Mutating a minibinder against an LprI domain protein

The target was a lysozyme inhibitor LprI N-terminal domain-containing protein from Pseudomonadaceae.

Target sequence: MSITRRNAVLLVTSLLLSASALGSSAPDLASASFTDILTYCQQHPDTQGKDATTGDCLGEQTEQLEHLAQTRQATLLDNQCPAVKLQAMIAQQQWQSYRTNQCGLYRAMADNTTMYDNSQACRLQLTLDYRDQVSFLAEHTPQAPLPCDTSP

Starting binder sequence: DVFKEIRDILKGVDANDKEQAKKAYAKVSALLKKAQAEGGSSEDIFVLKLALQLLEMLIDGKLDDPEESLKQFISILD

In silico complex, binder last:
Amino acid sequence: MSITRRNAVLLVTSLLLSASALGSSAPDLASASFTDILTYCQQHPDTQGKDATTGDCLGEQTEQLEHLAQTRQATLLDNQCPAVKLQAMIAQQQWQSYRTNQCGLYRAMADNTTMYDNSQACRLQLTLDYRDQVSFLAEHTPQAPLPCDTSP
Amino acid sequence: DVFKEIRDILKGVDANDKEQAKKAYAKVSALLKKAQAEGGSSEDIFVLKLALQLLEMLIDGKLDDPEESLKQFISILD
């Protein structure tokens, strides 16, 4: 058999193992894509109990993701001036309000399971964007804090 | 000390009482006007404006956890 046929067998085996792993393991929320989390929740809706939907799983994943991102942001800003910390806190509060209203659009269209699941997917997408913004902050936070403005 | 004055005002606010939040908003507004008129520091003026934004969100019912938001703001001023 040619080298090409042996390589094809290895590729097929690797693809099958990858597909099986995607169906069976919880996503690493520090790096997971929207698709990784959605696929997991479609295969494991009952992680939130009996009669749970895909949206219930998405909501739980979103809560864990937000906590992870919030904790990382707080750590990054721990030695910053109070004005910087307060700016970050207020921005986070305003963003949470935006997320609620933007994703509330789907439940406003109809009060059914499909629109509930869509609203939870919307919240997840926006929260993944927040995680990525915290990663951007980590890459652009000065190694030494700037002096705080204490002048009268 | 502007930070202390903001902390004292915010500590007096019951997060579930919009009338107390409106009174706190008026007090912080007065402090901001005073700081602007007297040449207060850029940081003091900026923090006063952020406190007004928090209180506006509290009044408007836009905070998911109003009590925790007040505690967090106060804690950062310490």

All structures and binding changes described here came from a computational model, and none was measured.

The first candidate carried the binder mutations L50Y and L77F, which loosened its predicted grip on the target. In helix 3, Y50 kept leucine's contacts with target L86, Q87 and I90 and added a hydrogen bond to Q87. In helix 4, F77 still met target L86. However, binder F46 lost its packing and binder Q53 its hydrogen bond to target Q94, perhaps because the new rings together were too bulky. The starting design remained the current lead.

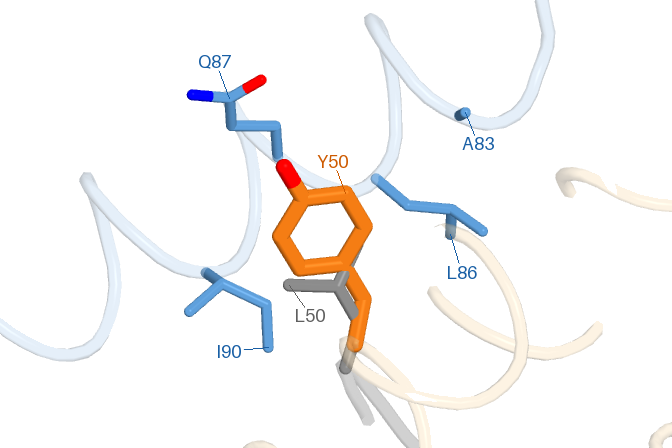
L50Y beside target A83, L86, Q87 and I90, with the old side chain gray, the new one orange and target residues blue. These views use one predicted model apiece and draw its polar contacts as dashes; the text follows the consensus of the predictions, so the two can differ.

The E43A and L50Q mutations sharply reduced predicted affinity. Binder residue 43, in helix 3, traded target A83 for T150, while Q50 kept target I90 but lost L86 and Q87. A polar amide was probably a poor cover for this largely hydrophobic patch, though either mutation could have caused the loss.

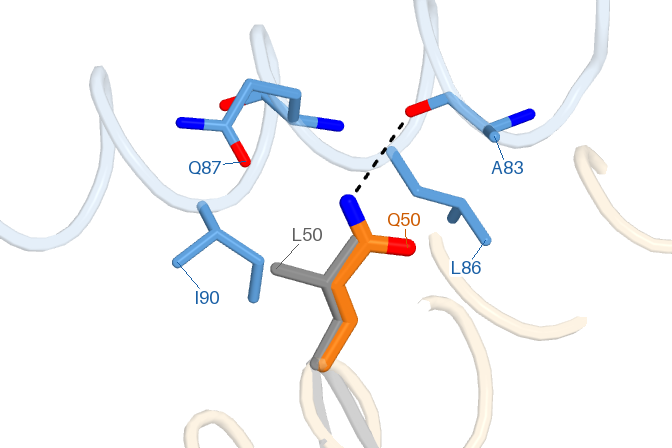
L50Q beside target A83, L86, Q87 and I90.

The verdict on L50Y with D64E was improved predicted binding. Y50 again packed against the target helix and hydrogen-bonded to its Q87. In a binder loop, D64 had only grazed target Q96 and T100. Glutamate, longer by a methylene, lay against Q96, hydrogen-bonded to T100 and formed salt bridges with target R99 and R123, which plausibly outweighed repulsion from nearby target E66. This candidate became the current lead, carrying both mutations forward.

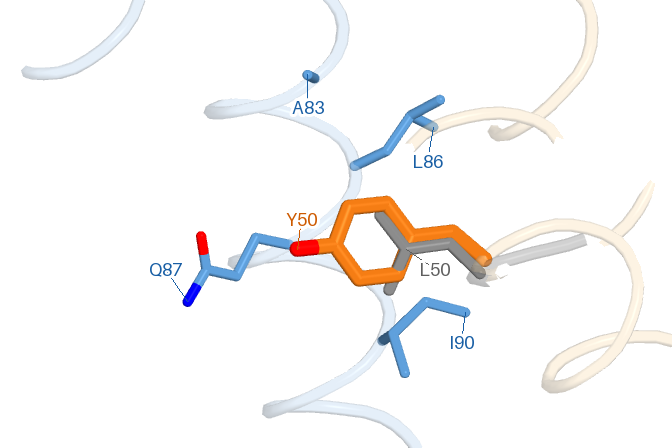
L50Y with target A83, L86, Q87 and I90.

With G40A and E43H, modelled target engagement fell below that of the current lead. Binder loop residue 40 only brushed target P152, before and after. H43 preserved glutamate's hydrogen bond to the target A83 backbone and added packing against P82 and C148, but binder Q53 lost its bond to target Q94. More local contact did not make a better design.

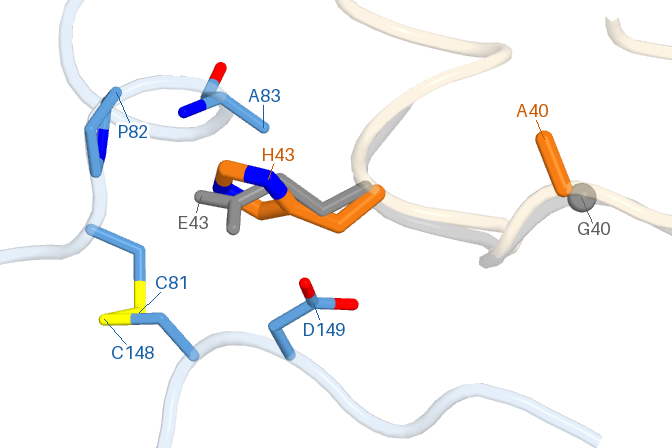
E43H and G40A near target C81, P82, A83, C148 and D149.

Grafting M57T and Q72F onto the current lead greatly loosened its predicted grip. Binder M57 had rested on target Q93 and Q94, and binder Q72 on target M89. The candidate could not be placed reliably, so its new contacts were unknown. Short, branched threonine may have lacked methionine's reach, or the rigid phenylalanine may have fitted badly.

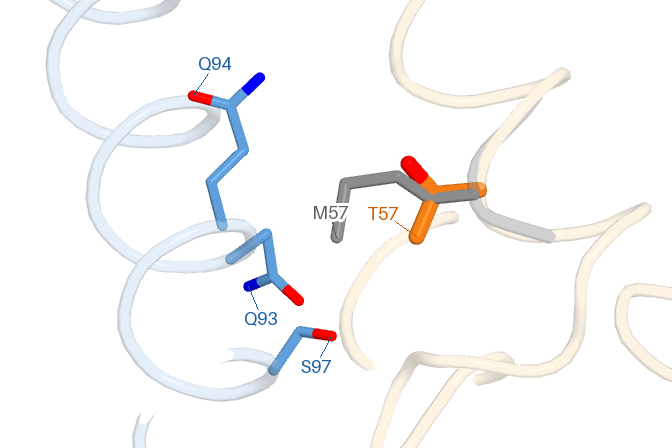
M57T, laid onto the current lead's pose, with target Q93, Q94 and S97.

The E43H and S69A mutations were roughly neutral for predicted affinity. H43 kept the hydrogen bond to target A83, touched P82 and made a backbone-to-backbone bond with D149. In helix 4, A69 gave up serine's hydrogen bond to target Q93, while binder F73 gained contact with target I90. The serine bond seemed dispensable or easily offset. The current lead was retained.

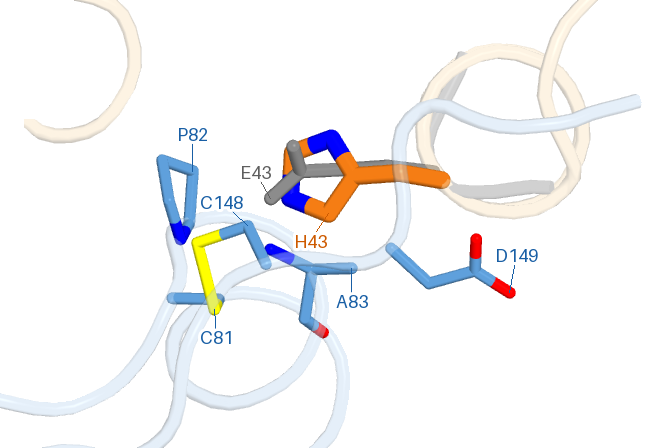
E43H near target C81, P82, A83, C148 and D149.

For S41Q with Y50R, the computed verdict was reduced binding. Binder loop residue 41 stayed at the fringe, near target D149. R50 reached target L86 and I90 but lost both packing and hydrogen bonding with Q87, and binder E43 and Q53 lost their hydrogen bonds too. Flexible, charged arginine apparently replaced the tyrosine ring only in part.

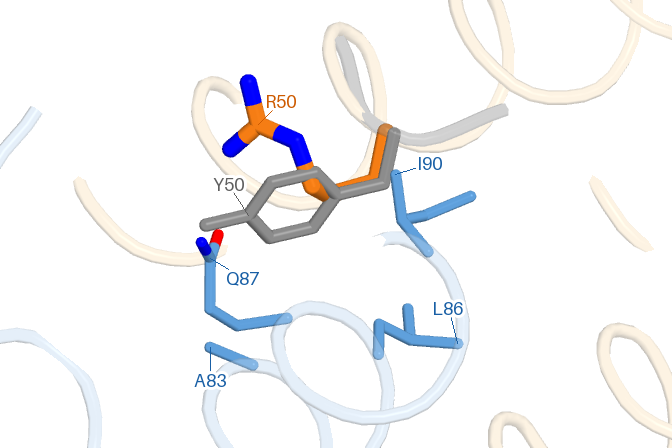
Y50R beside target A83, L86, Q87 and I90.

The effect of L63H and F73M was weaker predicted engagement. In the binder loop, H63 still touched target Q93, but in helix 4, M73 held only target M89 and let go of L86. Hydrogen bonds from binder Y50, Q53 and S69 also vanished, suggesting that the original hydrophobic side chains helped position their neighbours.

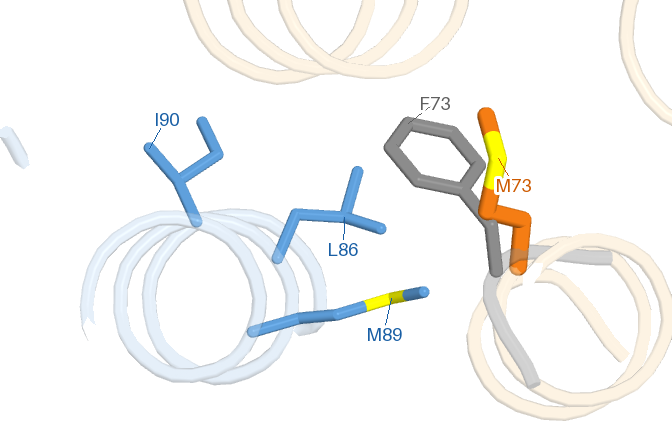
F73M against target L86, M89 and I90.

Adding E43Y and V47L made the modelled grip much looser. Y43 kept the bond to the target A83 backbone and reached T150. In helix 3, V47 had touched target A83 and L86, whereas L47 touched only A83, and binder Q53 lost its bond to target Q94. The larger side chains may have kept the helix from seating closely.

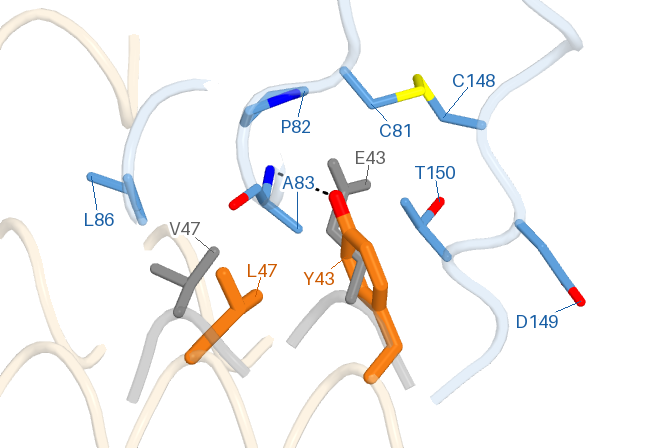
E43Y and V47L among target C81, P82, A83, L86, C148, D149 and T150.

The Y50L and L77N mutations greatly reduced predicted affinity. L50 retained the packing but could not hydrogen-bond to target Q87, and binder E43 lost its bond to target A83. N77 left target L86 for P82. Since leucine had served at position 50 in the starting design, withdrawing hydrophobic cover from target L86 plausibly added to the damage.

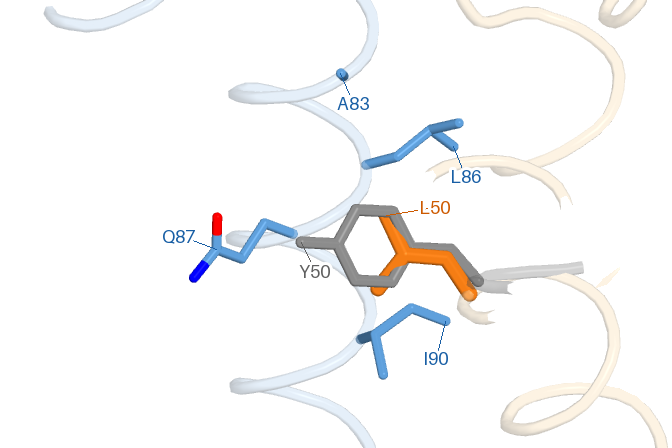
Y50L beside target A83, L86, Q87 and I90.

The verdict on E43A with E64Y was far weaker predicted binding. No dependable pose emerged to show new contacts. Chemically, alanine had no side-chain group to hydrogen-bond with target A83, and neutral tyrosine could not replace the salt bridges to target R99 and R123. The binder probably lost polar anchors at both ends of the interface.

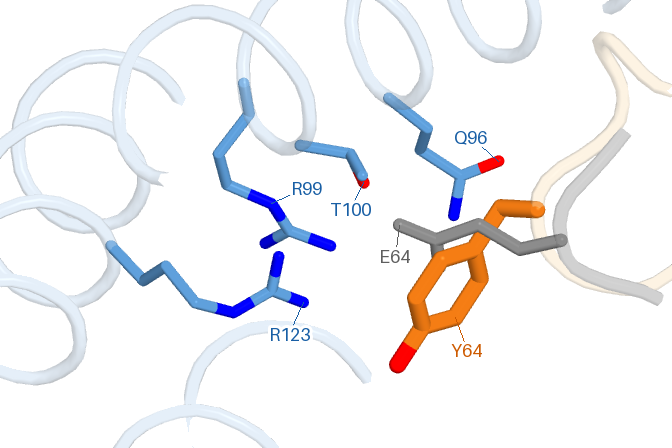
E64Y with target Q96, R99, T100 and R123.

Modelled engagement dropped steeply with E64Q and S69W. W69 hydrogen-bonded to target Q93, as serine had, and packed against M89, Q92 and Q93, but binder Q53, L54 and M57 each lost contact in places. Q64, similar to glutamate in size but uncharged, made no lasting contact. This suggested that charge mattered at position 64, although crowding by tryptophan could also have contributed.

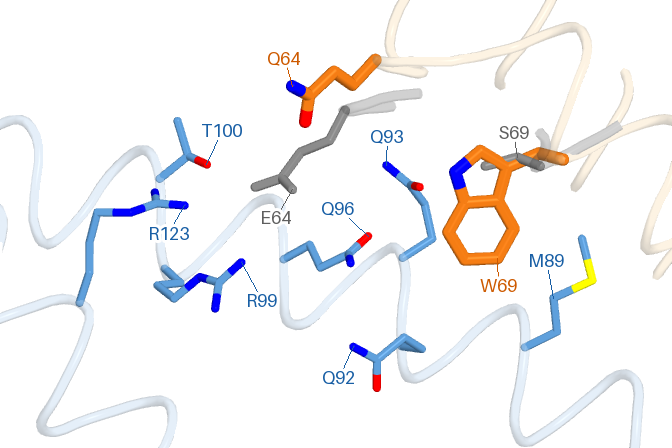
S69W and E64Q with target M89, Q92, Q93, Q96, R99, T100 and R123.

Grafting E43S and F73L onto the current lead greatly weakened its computed grip. S43 abandoned target A83 and bonded through its backbone to target D149. L73 still touched target L86 and M89, while binder Q53 lost its bond to target Q94. Serine's short reach and leucine's smaller surface were both possible causes.

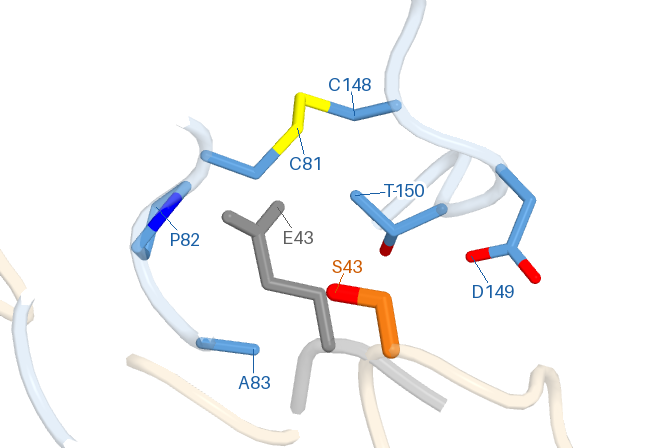
E43S near target C81, P82, A83, C148, D149 and T150.

The E43D and Y50L mutations lowered predicted affinity. The shorter D43 hydrogen-bonded to the backbone of target D149 instead of A83, bringing like charges close together. L50 again kept its packing without the bond to target Q87. Either the repulsion or the missing bond could have explained the decline.

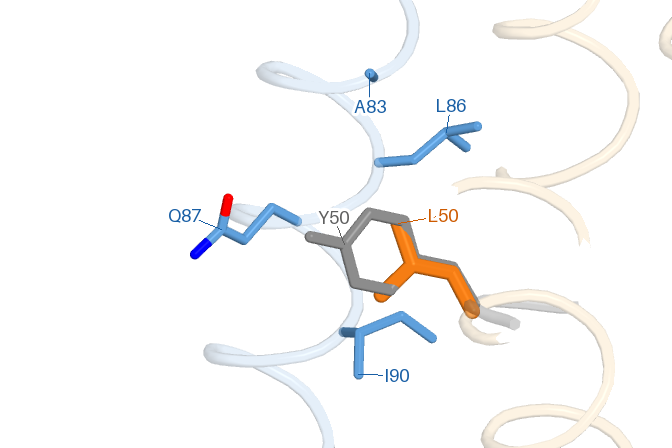
Y50L with target A83, L86, Q87 and I90.

For Y50K with I76A, the prediction was much weaker binding, with no trustworthy placement on the target. In helix 4, I76 had spanned target P82, K85, L86 and M89, a surface alanine could hardly cover. Lysine meanwhile put a charge where Y50 had covered target L86 and I90. Both binder helices probably lost hydrophobic support.

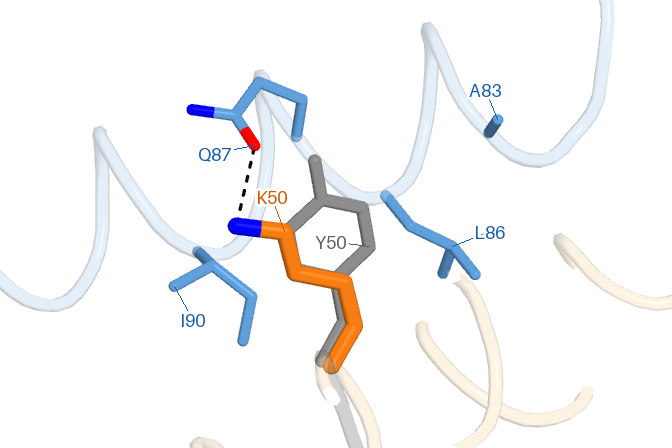
Y50K beside target A83, L86, Q87 and I90.

The effect of Y50L and L58M was reduced engagement in the model. Binder residue 58 had no persistent target contact in either form. L50 lacked the bond to target Q87, and binder E43 came away from target A83, although binder F46 regained its packing. This pointed toward a preference for tyrosine at position 50, but an effect of M58 within the binder could not be excluded.

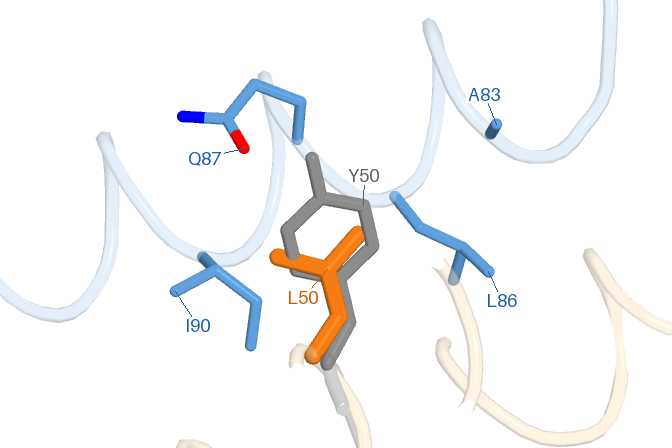
Y50L against target A83, L86, Q87 and I90.

Adding F3Y and F73Y left the predicted grip about the same. Y3, in helix 1, stayed on target P82, and Y73 stayed on target L86 and M89. The rings apparently did the same work as before, and neither hydroxyl hydrogen-bonded to the target. New contacts from binder S41 and E43 to the target's tail brought no evident net gain, and the current lead was kept.

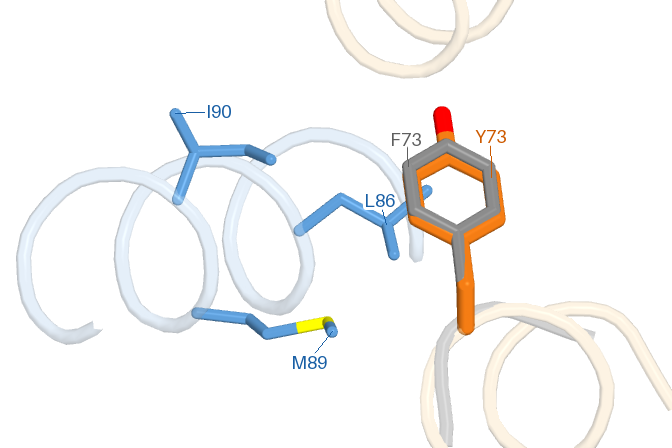
F73Y against target L86, M89 and I90.

The F46A and S69A mutations enhanced predicted affinity. In the current lead, F46 of helix 3 only skimmed target A83, and A46 did likewise. A69 lost the hydrogen bond to target Q93 and just grazed M89 and Q93. These contacts did not explain the gain. Alanine favors helices, and removing an underused ring may have helped, but neither mutation was tested alone. This candidate became the current lead.

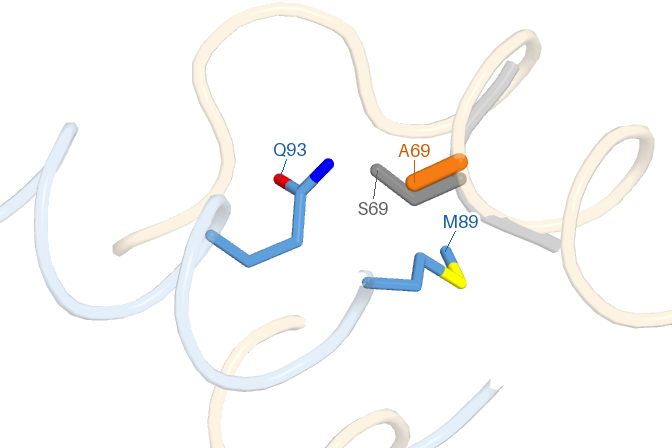
S69A beside target M89 and Q93.

That candidate was the best overall, combining F46A, L50Y, D64E and S69A. It had a confidently modelled interface and was predicted to bind far better than the starting design.

Final binder sequence: DVFKEIRDILKGVDANDKEQAKKAYAKVSALLKKAQAEGGSSEDIAVLKYALQLLEMLIDGKLEDPEEALKQFISILD

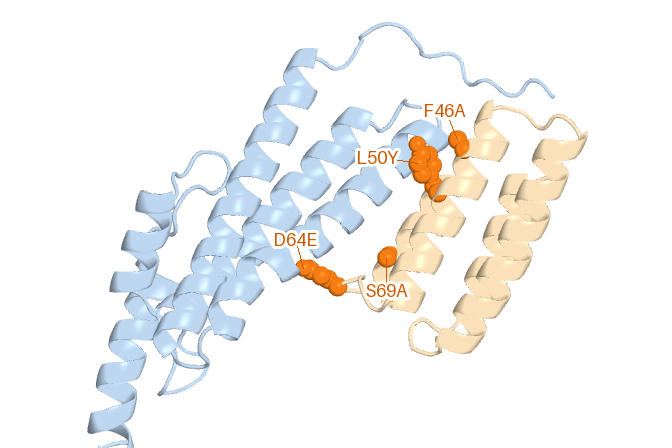
The whole final complex, with the target pale blue, the binder pale orange and the side chains changed by F46A, L50Y, D64E and S69A as orange spheres.

For this target, the predictions favored hydrophobic cover over its P82, A83, L86, M89 and I90, supplied by binder F3, V47, Y50, L54, F73, I76 and L77. Tyrosine appeared to suit position 50 because it combined that packing with a hydrogen bond to target Q87. Positions 3 and 73 accepted either phenylalanine or tyrosine, and alanine sufficed at 46 and 69. Binder M57 and L63 extended the packing to target Q93.

Around this core, the predictions favored polar side chains with enough reach: glutamate at binder position 64 for target R99 and R123, glutamate or possibly histidine at 43 for the target A83 backbone, and glutamine at 53 for target Q94. Every candidate seen to lose that last bond fared worse. Because mutations came in pairs, the warnings about individual positions remained inferences. The predictions argued against removing the charge at binder position 64, shortening 43, 57 or 76, enlarging 47, 69 or 77, losing the ring at 73, and placing amide or positively charged side chains at 50 or an amide at 77.